Interviewer: The target is putative phosphoserine phosphatase 2 from Hydrogenobacter thermophilus: MKRLYLVRHAQSEYNEKGIFQGRLDSDLTPLGFVQARLLAREFLKKKVDIIYSSPQRRAYKTALTISDMLGTQLVVDERLREMSFGEYEGKHFWSMLEAHKDVFLNWLSNPVKHPLPTQESMEEFEKRVRSFLEDVKSSHYQNMLIVAHGGTLHAIVCLLTGIGLENLWNIHMDNAGITEIHMEGEKSTLVYLNKLCHTRQLT

The starting binder is a nanobody, numbered sequentially along its chain: QLQLVESGGGLVQAGGSMRLSCAASRNIVVFIMGWHRQAPGKQRELVAKIFLTNPDYADSVKGRFTISRDNTKNTVYLQMNSLKVEDTAVYYCAAQSRFTNVEYWGQGTQVTVSS

Predicted structure:
């Protein structure tokens, strides 16, 4: 049985400002660094054989904080990058609702049927995520931590549980939220989604 | 910015019912909407939240309270049944962005449950 821990990166500057990031790069906020340290403390209680991270700074710095505390190998994987949102990157989410309401709402309801104009195609996105998951399935590591982004981690959940990418935005993960999946043969079990107990002391 | 305005609070006898409303100044579809409460001398606690159509409740209110949302009216409701004196608190509407950590809060509405 394999244990897969999915962690959405800690708070970034653009999260705080309400800006769509996609492939844009921003650093962790001071709160983000605190969240990353609390994540690391939580993972001291767990077996983690290897950490995979998106190369994007917000994910990499979150993963590095955990890797440094645990002493666990950290591997950067380009397939874990966030979905590209194309021309919508850098826009405030209020600007999206005001200027592009129907496009945005349709995308939220079913991004397979209603992709954003200029985004990374859902076919390409699915292909790279599935490619990564094939390596996870064939890995000799049993306990893996994956640090990435909302879109990419939602896709991992959708693909492993078989609910399909039309449900990509029917899942929610907070910054520093932890999701746990168990894999046995071809069966995957979602054990918990978006666990936040480790960050509650940030009130 | 998003403004949230609660209404529907007041005085109610134990065992009674009350419905709170939260009117949002803008589209709420991109938010996880919730109700929190703060009783005198206690910390503010989550009462209920709703992600899309999927509600989640604190154990203390499960089976008695129902959260719902009407995205066309930008409004969230909390139906409170079988009220107890322990439910006395200021109730706050909250919105958390689905894509960021930005949170918005209402001013609160007092709910007082008399024995």
């Amino acid at each position: 049985m394999k244990r897969l821990y999915l962690v959405r990166h800690a708070q970034s500057e653009y999260n705080e400002k309400g800006i769509f990031q996609g492939r844009l790069d921003s650093d962790l906020t001071p709160l983000g660094f605190v969240q990353a340290r609390l994540l690391a403390r939580e993972f001291l209680k767990k077996k983690v054989d290897i950490i995979y991270s998106s190369p994007q700074r917000r994910a990499y710095k979150t993963a590095l904080t955990i890797s440094d505390m645990l002493g666990t190998q950290l591997v950067v994987d380009e397939r874990l990058r966030e979905m590209s949102f194309g021309e919508y990157e850098g826009k405030h989410f209020w600007s999206m609702l005001e200027a592009h309401k129907d496009v945005f709402l349709n995308w939220l309801s079913n991004p397979v049927k209603h992709p954003l104009p200029t985004q990374e195609s859902m076919e390409e996105f699915e292909k790279r995520v599935r490619s990564f998951l094939e390596d996870v399935k064939s890995s000799h590591y049993q306990n893996m931590l994956i640090v990435a982004h909302g879109g990419t981690l939602h896709a991992i959940v959708c693909l492993l549980t078989g609910i399909g990418l039309e449900n990509l935005w029917n899942i929610h993960m907070d910054n520093a939220g932890i999701t746990e999946i168990h894999m046995e043969g071809e069966k995957s079990t979602l054990v918990y989604l978006n666990k936040l107990c480790h960050t509650r002391q940030l009130t | 910015q998003l403004q949230l305005v609660e209404s529907g609070g007041g005085l109610v006898q134990a065992g009674g019912s009350m419905r709170l409303s939260c009117a949002a100044s803008r589209n709420i579809v991109v938010f996880i909407m919730g109700w929190h409460r703060q009783a005198p001398g206690k910390q503010r606690e989550l009462v209920a939240k709703i992600f899309l159509t999927n509600p989640d409740y604190a154990d203390s209110v499960k089976g008695r309270f129902t959260i719902s949302r009407d995205n066309t009216k930008n409004t969230v409701y909390l139906q409170m049944n079988s009220l107890k004196v322990e439910d006395t608190a200021v109730y706050y509407c909250a919105a958390q962005s689905r894509f960021t950590n930005v949170e918005y809060w209402g001013q609160g509405t007092q709910v007082t449950v008399s024995s």

How does it sit?

Designer: Every structure and outcome here comes from computation, and no affinity is measured. The binder's Val30 and Phe31, in CDR1, lie against a helical patch around target Phe93, while its Arg26 forms a salt bridge with target Glu98. In CDR2, Phe51 covers target Asn170, Ile171 and His172. In CDR3, Phe99 nestles among target Phe20, Phe104, Trp107, Leu108 and Trp169.

Interviewer: What happens in the first round, with R26L/V29M/F51H/R98Y?

Designer: Predicted binding is greatly reduced. No reliable pose emerges, so the new contacts are unknown. Leucine cannot keep the salt bridge to target Glu98, but no single mutation can be blamed.

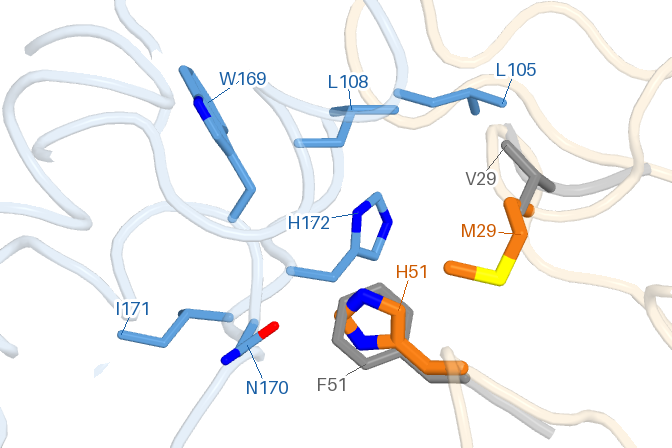
F51H and V29M near target Leu105 and Trp169 to His172, with old side chains gray, new ones orange and target residues blue. Only one of the repeated predictions is pictured each time, with dashes for its possible hydrogen bonds; the description keeps to bonds found in a majority of the models.

Interviewer: And I32V?

Designer: It ranks far lower than the start. Binder Ile32 rests on target His172, and with valine the nanobody has no dependable placement. Valine is just one carbon smaller, which suggests that reach matters here.

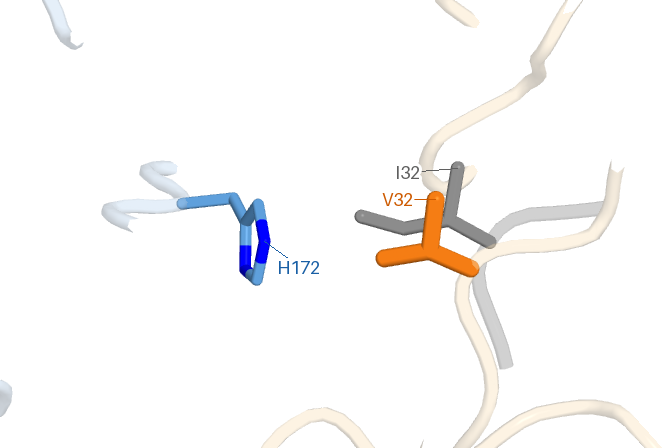
I32V beside target His172.

Interviewer: How does V29M/V30I fare?

Designer: The pair is predicted to impair binding. Methionine still meets target Leu105, but where binder Val30 touches target Phe93, Leu97 and Phe104, isoleucine keeps only Leu97. Binder Phe31 also leaves target Phe93. Despite new CDR3 contacts, the extra bulk may fit this patch poorly.

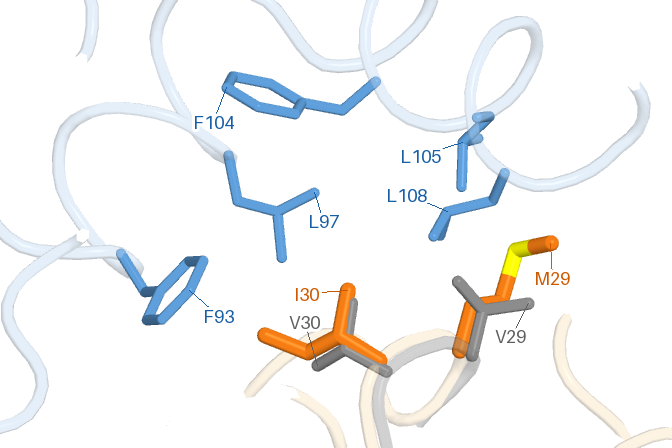
V29M and V30I with target Phe93, Leu97, Phe104 and Leu105.

Interviewer: What about R98M?

Designer: The modelled interface deteriorates. Arginine hydrogen-bonds to the backbone of target Trp169; methionine leans on that residue and bonds through its own backbone to target Arg8. Binder Phe51 also trades target Asn170, Ile171 and His172 for Leu108, which may be the costly part.

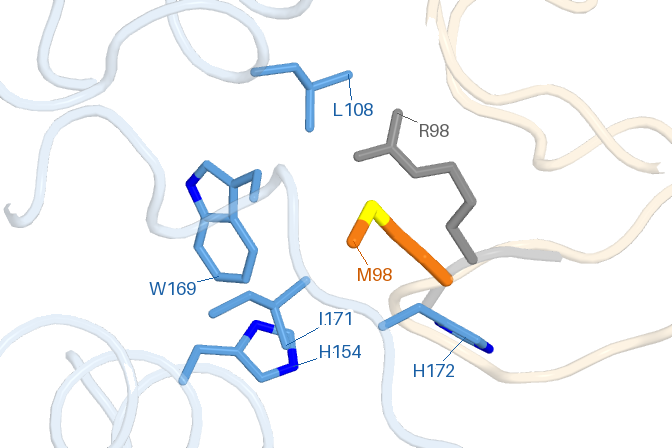
R98M among target Leu108, Trp169 and His172.

Interviewer: And F31V/F51S?

Designer: That is a predicted loss. Valine keeps target Trp94 but gives up Phe93, and serine finds no stable partner where the ring covered target Asn170 to His172. Losing either broad aromatic surface could be responsible.

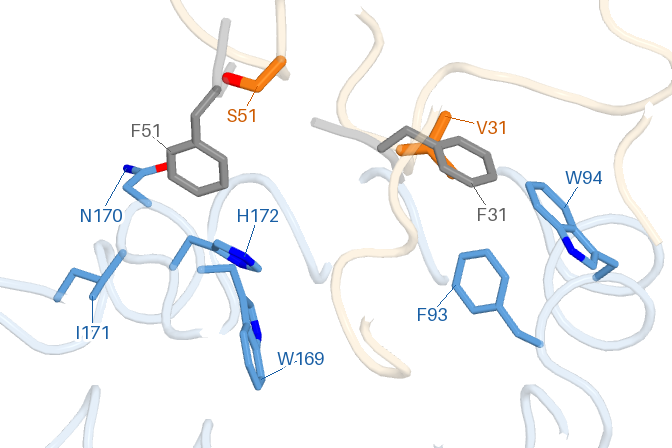
F31V and F51S with target Phe93, Trp94 and Asn170 to His172.

Interviewer: What does I32V/R98L do?

Designer: It ranks far lower, leaving the start as the best design so far. The pose is too uncertain to read. Leucine cannot make arginine's side-chain hydrogen bond, though I32V alone already brings a large drop.

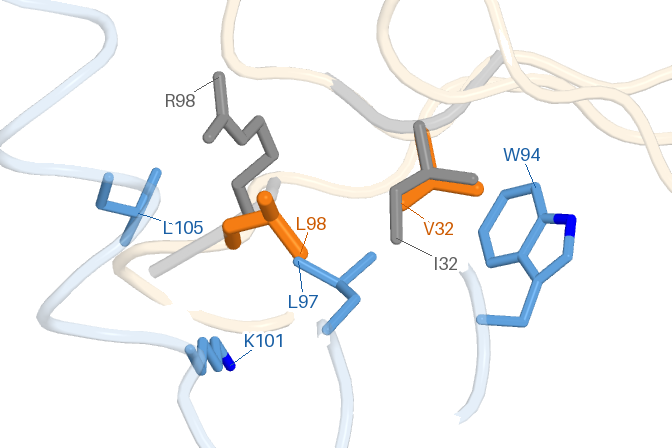
I32V and R98L near target Trp94, Leu97, Lys101 and Leu105, with the old binder laid onto the new pose.

Interviewer: How about S97N/V102L?

Designer: Predicted binding is greatly improved, and both mutations carry forward. Binder Val102 only grazes target Asn15, Glu16 and Gly18, whereas leucine settles against Glu16, plausibly because it reaches farther. Asparagine has less contact with target Phe93 than serine does. Elsewhere, binder Phe51 and Leu52 gain target Leu108, while CDR1 loses contacts with target Phe93. This round cannot divide the credit.

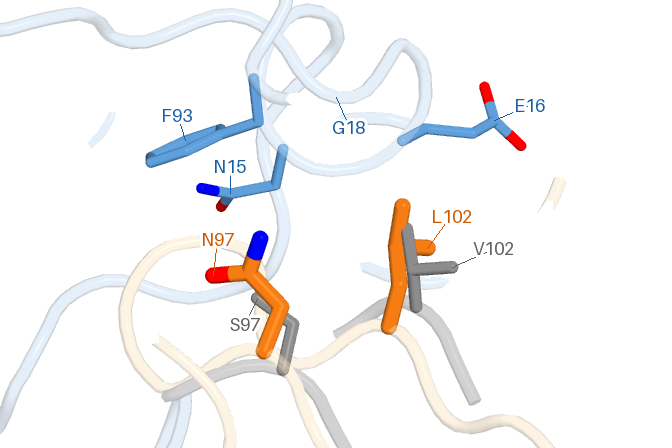
S97N and V102L with target Asn15, Glu16, Gly18 and Phe93.

Interviewer: On that design, what does V30A/F31L/L52R/R98M give?

Designer: A slight predicted gain, making it the best design so far. Binder Arg52 keeps leucine's contact with target Leu108 and adds hydrogen bonds to that residue's backbone and to target Asn170. Alanine touches target Phe93 instead of Leu97, and binder Leu31 stays on target Trp94. Methionine swaps arginine's bonds to the target backbone for nonpolar contact with Leu108 and Trp169. Since R98M alone ranks lower in the starting design, its cost may be offset here or depend on its neighbours.

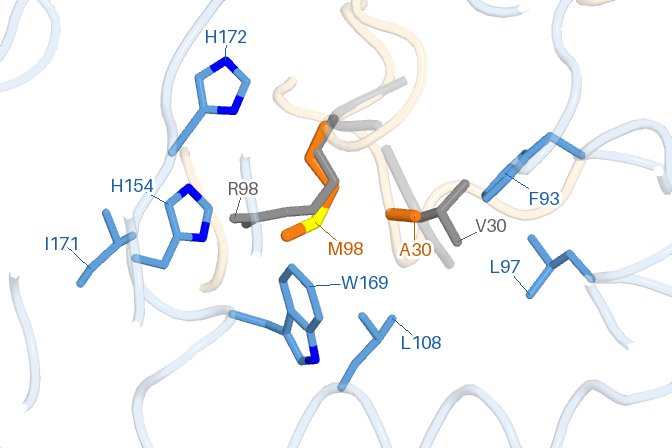
V30A and R98M with target Phe93, Leu97, Leu108 and Trp169.

Interviewer: What comes of I32V/Q96K/N97D/L102Q?

Designer: The modelled interface deteriorates sharply. The nanobody sits differently, with its residue 32 on target Trp94 instead of His172. The mutated CDR3 positions lose their hold on target His172, Asp174, Phe93 and Glu16. I32V is again a suspect, but the others may contribute.

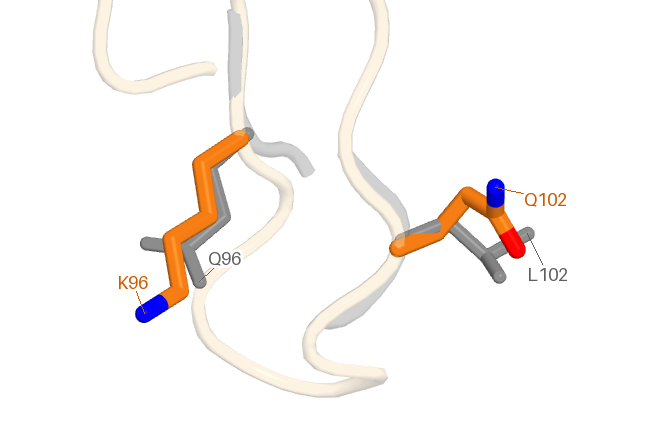
Q96K and L102Q, with the old binder laid onto the new pose and no target residue close enough to draw.

Interviewer: And R52L/L102V?

Designer: These reversions are predicted to impair binding. Leucine still touches target Leu108 but lacks arginine's hydrogen bonds, and valine only skims target Glu16. That supports binder Arg52 and Leu102 as a pair, without separating them.

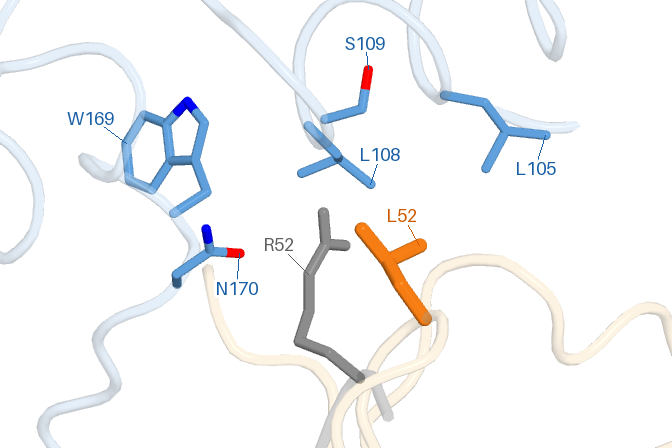
R52L near target Leu108, Trp169 and Asn170.

Interviewer: How does N27S/T100Y/N101H/Y104Q compare?

Designer: It brings a large predicted loss. The original residues touch target Leu97, Gly18, Asp174 and Trp94, respectively, with binder Asn101 hydrogen-bonding to target Asp174 and Asn175. The variant has no trustworthy pose, so contacts cannot identify the cause.

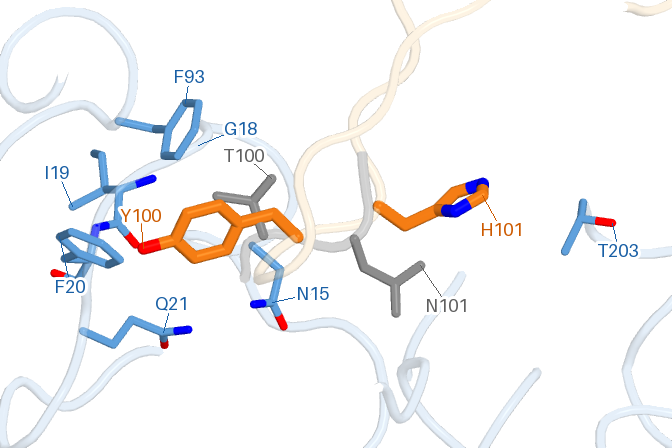
T100Y and N101H near target Asn15, Gly18 and Phe20.

Interviewer: What about Q96K alone?

Designer: It ranks slightly higher and is kept. Glutamine's hydrogen bonds to target His172 and Asp174 give way to a salt bridge with Asp174. Pairing opposite charges probably explains the edge, which the earlier combination containing Q96K conceals.

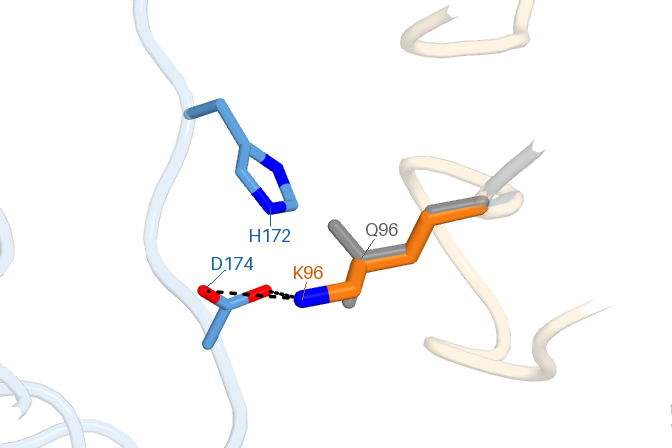
Q96K beside target His172 and Asp174.

Interviewer: And F51T?

Designer: Predicted binding is reduced. Threonine makes no lasting contact where phenylalanine spans target Asn170 to His172. Binder Arg52 and Tyr104 also lose hydrogen bonds to target Leu108 and Trp94, respectively, and new contacts with target Gln201 do not compensate. The large ring probably helps seat the loop.

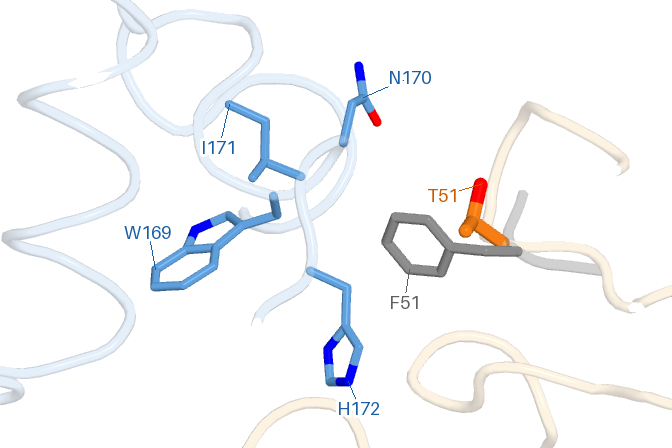
F51T with target Trp169 to His172.

Interviewer: What does N97F/L102Q do?

Designer: It ranks far lower than the best design so far. Phenylalanine keeps target Phe93 and adds Trp94, while glutamine stays on target Glu16 and bonds to its backbone. Those contacts alone do not explain the drop. However, binder Val29, Leu31 and Lys96 lose packing against target Leu108, Trp94 and Asp174, respectively, so the new ring may displace its neighbours.

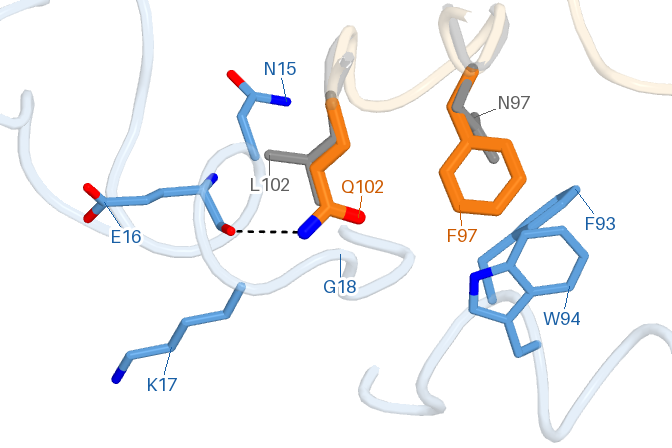
N97F and L102Q with target Glu16, Phe93 and Trp94.

Interviewer: Which design is best overall?

Designer: The one carrying V30A/F31L/L52R/Q96K/S97N/R98M/V102L. It ranks far higher than the start, with a confidently predicted interface: QLQLVESGGGLVQAGGSMRLSCAASRNIVALIMGWHRQAPGKQRELVAKIFRTNPDYADSVKGRFTISRDNTKNTVYLQMNSLKVEDTAVYYCAAKNMFTNLEYWGQGTQVTVSS

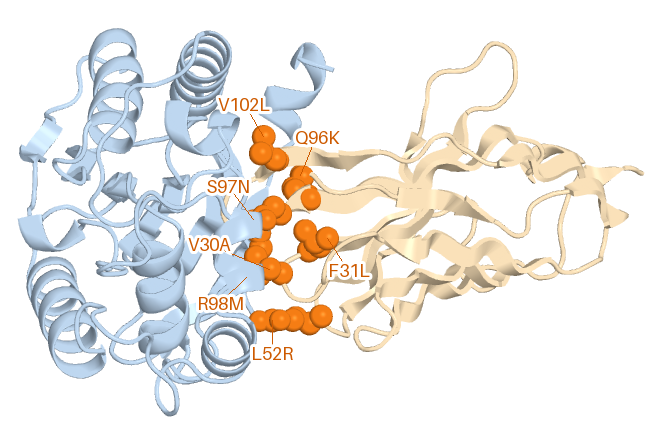
The final complex, with the target pale blue, the binder pale orange and side chains that differ from the start as orange spheres.

Interviewer: So what does this target want from a binder?

Designer: The predictions favor nonpolar contact supported by well-placed polar groups. Single mutations argue for binder Ile32 against target His172, a phenyl ring at binder position 51 across target Asn170 to His172 and, slightly, a positive Lys96 facing target Asp174.

Grouped mutations support binder Leu102 against target Glu16, a modestly sized Asn97 beside target Phe93, and Arg52 donating hydrogen bonds around target Leu108 and Asn170. Binder Phe99 fills the target's aromatic pocket, though it is never varied. The best design also retains its Arg26 salt bridge, Asn101 hydrogen bonds and Tyr104 contact with target Trp94.

On the binder, the predictions disfavor valine at 32 and small polar residues at 51. Less certainly, they disfavor extra bulk at 29 and 30, phenylalanine or aspartate at 97, and glutamine at 102.